# Side-chain substitutions in a nanobody designed against glutaredoxin

The target is a bacterial glutaredoxin: MKIQIYTTQICPFCTAAKQLLSSKALPFDEIKVDNNPNLRAEMERLSGQYTVPQIWVSGSHVGGYTDLVECDRSGRLDAMLDD

Our starting binder is this nanobody, numbered sequentially rather than by an antibody scheme: QVQLVESGGGLVQAGGSLRLSCAASGRTEGIEFMGWFRQAPGKEREIVGAIKWSDGITYYADSVRGRVTISRDYAQNTVYLQMNSLKPEDTAVYYCAAEAIYRRGGGKRPVAEGYWGQGTQVTVSS

Every structure and every change in binding that follows is predicted, not measured.

## 1. A112Y

We begin in the binder's CDR3, where Ala112 rests against the target's Thr51. When A112Y is applied, the predicted strength of binding stays about the same, so the starting design remains the current lead.

Tyrosine keeps the Thr51 contact, reaches the target's Val52 and hydrogen bonds to its backbone. Perhaps the cost of accommodating a large ring cancels those gains.

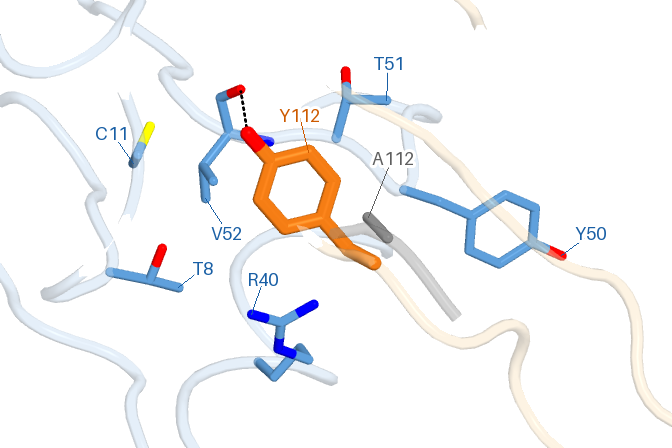
A112Y, with the old side chain gray, the new one orange and target residues, including Tyr50, Thr51 and Val52, blue. The close-ups each come from a single predicted structure, whose polar contacts are dashed; some don't hold up in repeat predictions, and the text doesn't count them.

## 2. A112Q

Now the same alanine, beside the target's Thr51, becomes glutamine. According to the prediction, A112Q makes the binder better at holding the target, and we carry it forward.

Gln112 also touches Thr51 and hydrogen bonds to the target's backbone at Val52. Since tyrosine does both too, the bond alone cannot explain the gain. A slimmer, more flexible side chain may make it with less strain.

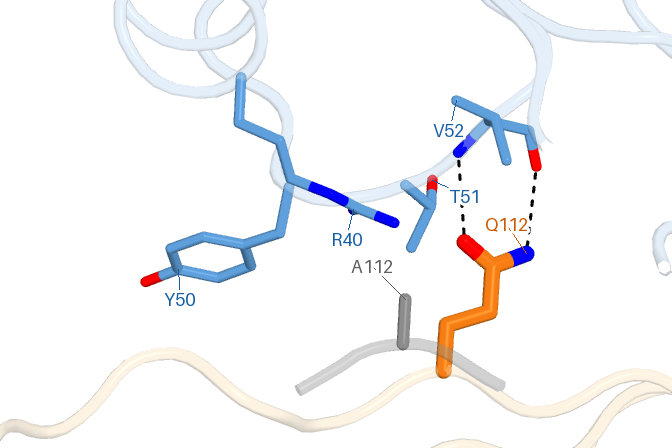
A112Q with the target's Arg40, Tyr50, Thr51 and Val52.

## 3. G114R

Further along CDR3, Gly114 only grazes the target's Ile10 and Pro12. The G114R mutant is predicted to bind the target far less avidly than the current lead, so glycine stays.

The arginine does find partners, hydrogen bonding to the target's Thr8 and lying against Cys11 and Pro12. But it also brings its positive charge near the target's Arg40, and that repulsion plausibly outweighs the new contacts.

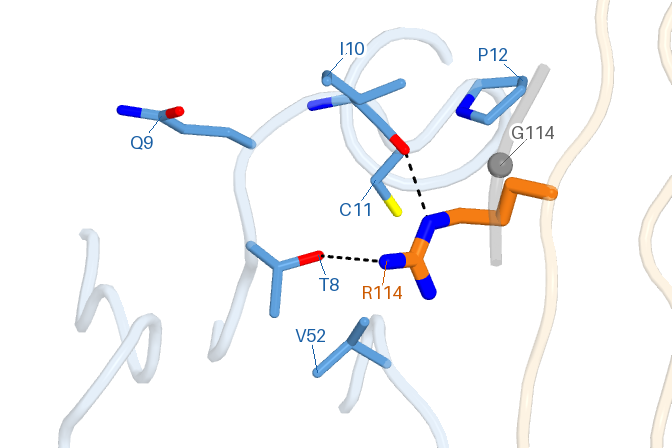
G114R with target residues including Thr8, Cys11 and Pro12.

## 4. F33L

We move to CDR1, where Phe33 sits against the target's Phe13 and Thr66. The binder with F33L is expected to bind the target much more avidly than the current lead, and it takes over that role.

Leucine touches the same residues. Around it, the binder's Phe37 picks up contact with Phe13, its Lys52 meets Thr66, and its Tyr59 hydrogen bonds to the target's Glu70. A smaller side chain that is still hydrophobic probably lets the neighbouring surfaces settle together.

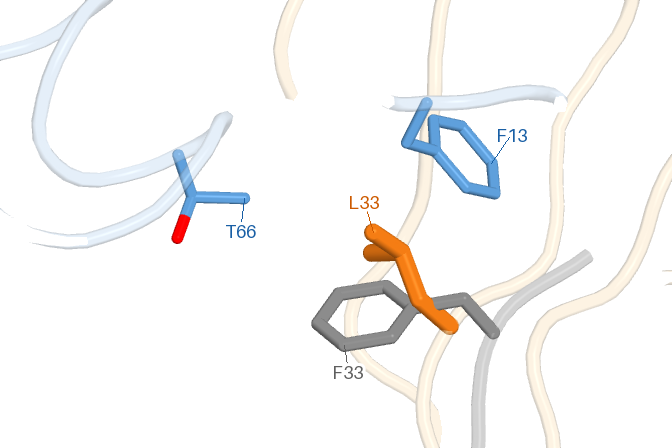
F33L with the target's Phe13 and Thr66.

## 5. L33P

The binder's new Leu33, in contact with the target's Phe13 and Thr66, now becomes proline. The L33P variant is predicted to show weaker binding than the current lead, so we keep leucine.

Proline holds on to Phe13 but loses Thr66, although the binder's Glu99 gains a hydrogen bond to the Phe13 backbone. The ring is probably too short to span both partners, and it may also constrain the binder's backbone unfavourably.

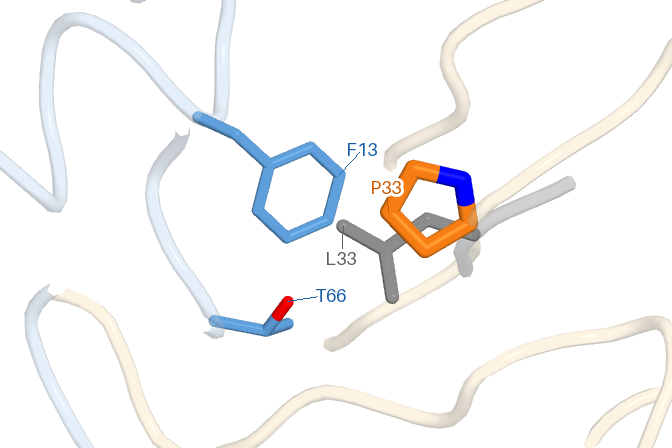
L33P beside the target's Phe13 and Thr66.

## 6. R109M

Back in CDR3, Arg109 lies against the target's Tyr50 and forms a salt bridge with its Glu44. R109M keeps a long side chain and removes the charge. In the prediction, this binder roughly matches the current lead, which stays in place.

Methionine retains only Tyr50, while the binder's Gln112 trades its close fit against the target's Val52 for a hydrogen bond to Arg40. Either the salt bridge is worth little or that rearrangement compensates.

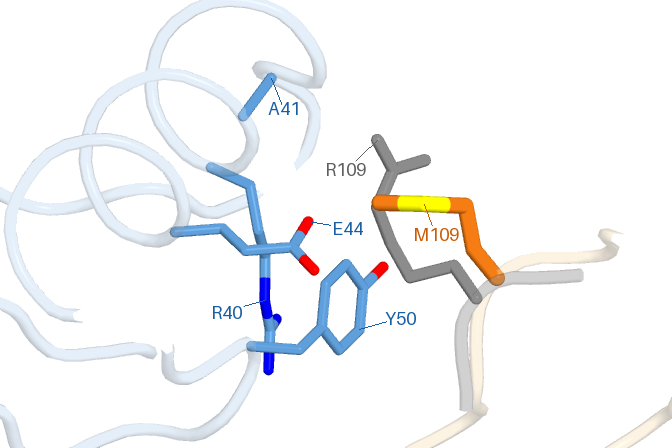
R109M with the target's Arg40, Ala41, Glu44 and Tyr50.

## 7. P110I

Next door in the loop, Pro110 also leans on the target's Tyr50. When P110I is applied, the modelled hold on the target persists essentially unchanged, and the substitution is not kept.

Isoleucine takes over the Tyr50 contact. The binder's Arg109 loses both Tyr50 and its salt bridge, while Gln112 again bonds to the target's Arg40. This loop seems able to exchange one set of contacts for another at little cost.

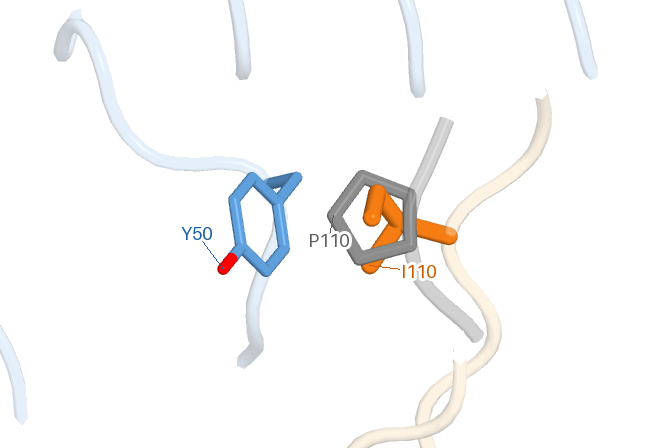
P110I with the target's Tyr50.

## 8. L33E

We return to the binder's Leu33, against the target's Phe13 and Thr66, and put in glutamate. According to the prediction, L33E makes the binder far worse at holding the target. Leucine stays.

Glutamate touches only Phe13. The binder's Lys52 also lets go of Thr66, and its Tyr59 loses the hydrogen bond to the target's Glu70. Pressing a carboxylate against an aromatic ring likely strips away water without offering a charged partner in return.

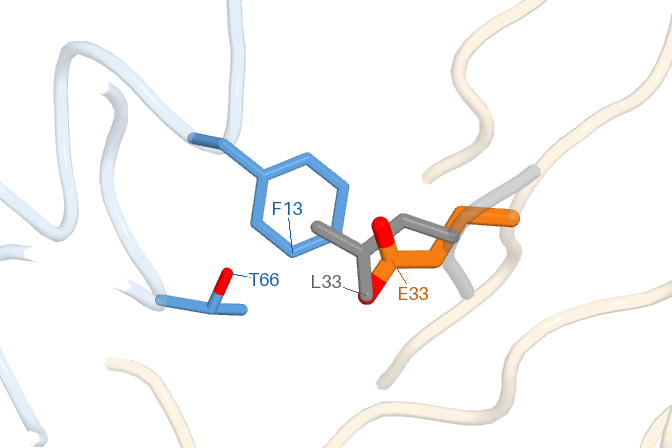
L33E with the target's Phe13 and Thr66.

## 9. R109I

Here the binder's Arg109, partner of the target's Glu44 and Tyr50, becomes a shorter, branched isoleucine. The R109I mutant is predicted to bind much as the current lead does, so arginine remains.

Isoleucine makes no lasting contact with the target. The binder's Gln112 bonds to the target's Arg40, while the binder's Tyr60 loses its backbone hydrogen bond to the target's Arg73. Together with methionine, this suggests that the contacts at position 109 are dispensable.

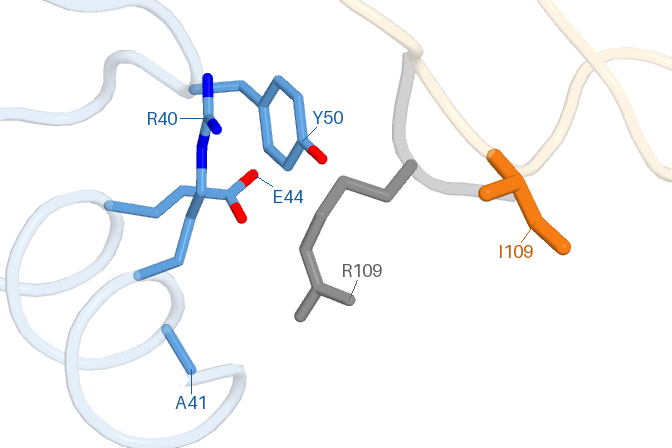
R109I with the target's Arg40, Ala41, Glu44 and Tyr50.

## 10. A50P

In CDR2, the small Ala50 touches the target's Phe13. The binder with A50P is expected to bind about as avidly as the current lead, and does not replace it.

Proline contacts the target's Tyr65 and Thr66 instead, and the binder's Ile47 loses a backbone hydrogen bond to the target's Gln19. It looks like an even trade.

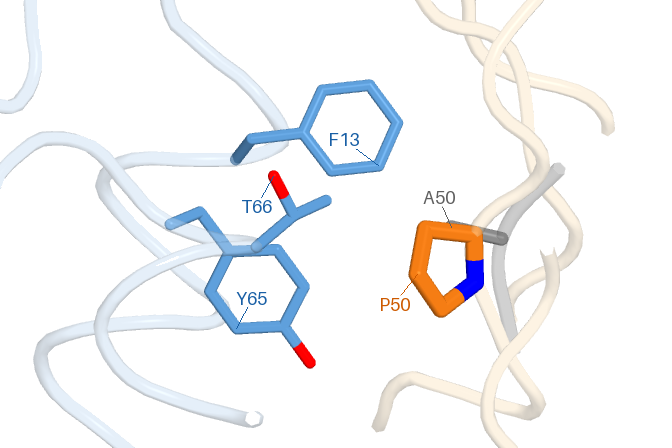
A50P with the target's Phe13, Tyr65 and Thr66.

## 11. L33Q

What about a polar but uncharged replacement for the binder's Leu33, beside the target's Phe13 and Thr66? The L33Q variant is expected to show weaker binding than the current lead, so it is set aside.

Glutamine keeps Phe13 and loses Thr66, and the binder's Tyr59 slips off the target's Val69. The predicted penalty is milder than with the similarly shaped glutamate, which suggests that polarity costs something here and negative charge costs more.

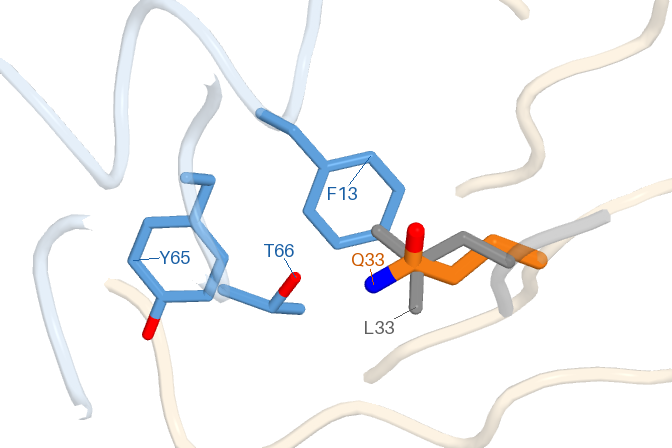
L33Q with the target's Phe13, Tyr65 and Thr66.

## 12. A98W

Ala98, at the base of CDR3, has only marginal contact with the target's Pro12 and Phe13. The binder with A98W is predicted to underperform the current lead, and alanine stays.

For all its size, tryptophan engages those residues no better. Meanwhile the binder's Arg109 and Pro110 both leave the target's Tyr50, which meets the binder's Tyr102 instead. The added bulk probably displaces the loop.

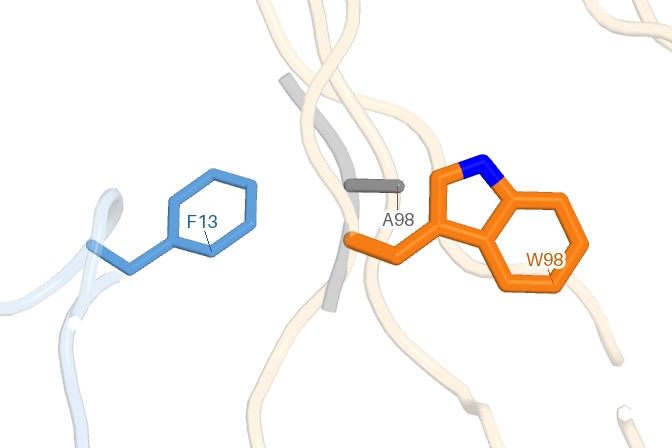
A98W with the target's Phe13.

## 13. G114H

We come back to Gly114 in CDR3, just brushing the target's Ile10 and Pro12. When G114H is applied, predicted binding strengthens, and this design becomes the current lead.

Histidine nestles against the target's Ile10, Cys11 and Pro12, though the binder's Gln112 sits less snugly against the target's Val52. Compare arginine at this position: a compact, mostly neutral ring likely fills the space without being repelled by the target's Arg40.

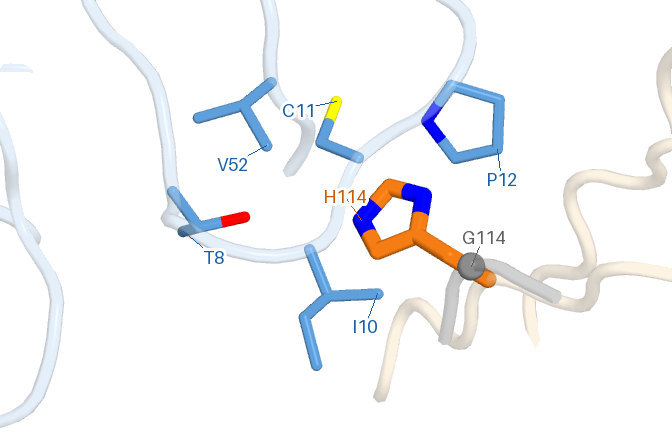
G114H with target residues including Ile10, Cys11 and Pro12.

## 14. G35S

Another glycine, Gly35 in CDR1, lies at the edge of contact with the target's Phe13. The G35S mutant is expected to bind less avidly than the current lead, so we keep glycine.

Serine does reach Phe13, but the binder's Phe37 and Ala50 both lose their contact with that ring. Glycine may be leaving the room Phe13 needs to sit among those neighbours.

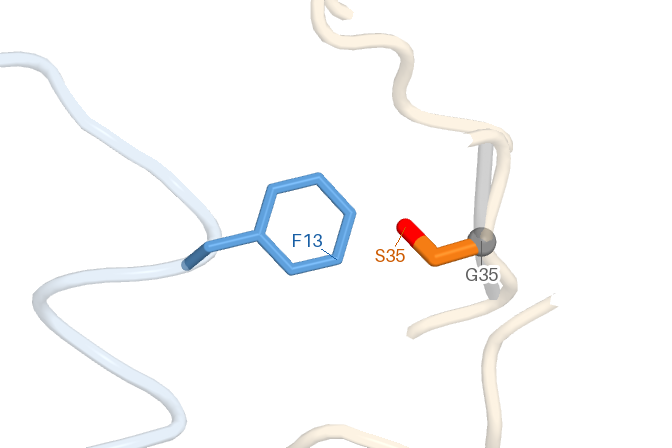
G35S with the target's Phe13.

## 15. Y115F

Tyr115 in CDR3 scarcely reaches the target's Pro12, and Y115F removes its hydroxyl. According to the prediction, this makes the binder no better or worse at holding the target, and the current lead stands.

Phenylalanine is just as peripheral, so the hydroxyl appears to contribute little.

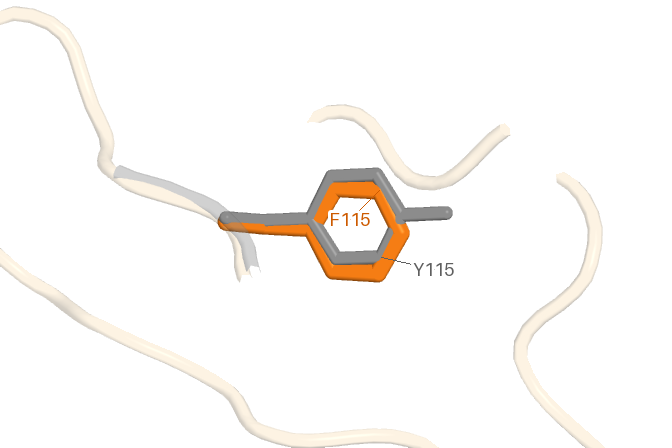
Y115F, with no target residue close enough to be drawn.

## 16. E99R

Now we reverse a charge in CDR3, at Glu99, which rests on the target's Phe13. The E99R mutant is predicted to bind about as well as the current lead, so glutamate remains.

Arginine keeps Phe13, extends to the target's Thr51 and hydrogen bonds to its Val52 backbone. The binder's Ala50, however, loses Phe13. That loss, or the cost of immobilising a long side chain, may offset the gains.

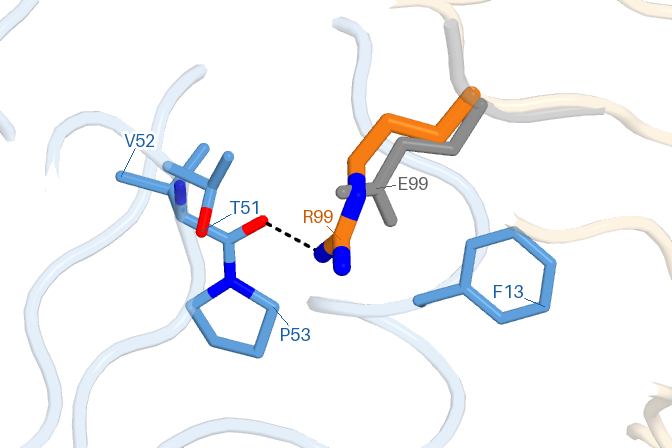
E99R with the target's Phe13, Thr51, Val52 and Pro53.

## 17. L33D

In this trial the binder's Leu33, spanning the target's Phe13 and Thr66, becomes the similarly sized aspartate. The binder with L33D is expected to bind far less avidly than the current lead. Leucine stays.

Aspartate loses Thr66. New hydrogen bonds, from the binder's Gln112 to the target's Arg40 and from the binder's Trp116 to the target's Ile10 backbone, do not rescue it. As with glutamate, the likely problem is negative charge against Phe13.

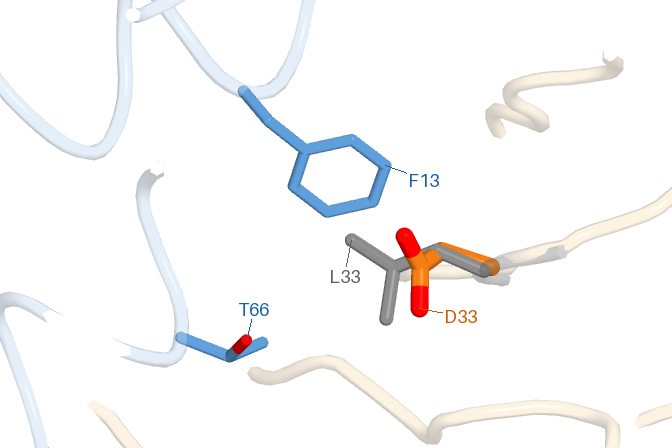
L33D with the target's Phe13 and Thr66.

## What this target wants from a binder

The best design overall carries F33L+A112Q+G114H. It is predicted to bind far better than the starting nanobody, and its interface is modelled with confidence.

Here is its sequence: QVQLVESGGGLVQAGGSLRLSCAASGRTEGIELMGWFRQAPGKEREIVGAIKWSDGITYYADSVRGRVTISRDYAQNTVYLQMNSLKPEDTAVYYCAAEAIYRRGGGKRPVQEHYWGQGTQVTVSS

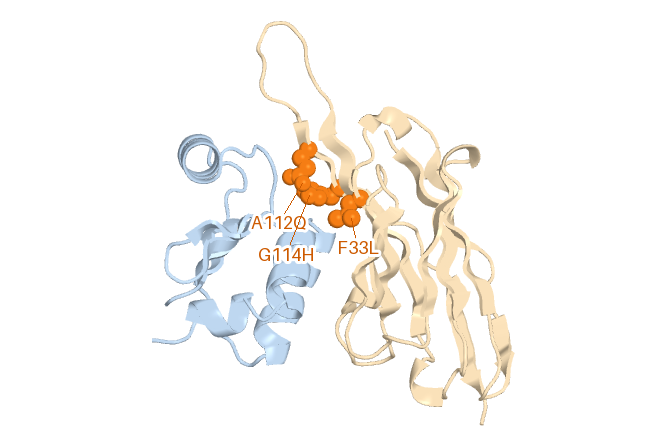
The whole final complex, with the target pale blue, the binder pale orange and the side chains that differ from the start as orange spheres.

The predictions favour a close, largely hydrophobic fit around the target's Pro12 and Phe13, supplied by the binder's Leu33, Phe37, Ile47, Ala50, Ala97 and Trp116. Position 33 does best with a medium-sized nonpolar side chain that also reaches the target's Thr66, and position 35 with the room glycine leaves.

In CDR3, they favour a flexible hydrogen-bonding residue at 112 for the target's Val52 backbone, and a compact ring at 114 against the target's Ile10 to Pro12. The binder's Tyr59, Tyr60 and Asp62 add polar contacts with the target's Glu70 and Arg73, though no substitution tests their worth. Binder positions 50, 99, 109, 110 and 115 tolerate the replacements tried, without gain.

As for what to avoid, the predictions argue most strongly against an acid or the bulkier phenylalanine at 33, and against arginine at 114, near the target's Arg40. They also disfavour proline or glutamine at 33, serine at 35 and tryptophan at 98. Throughout, they favour a new contact only when it seems to come without much crowding, repulsion or loss of contacts nearby.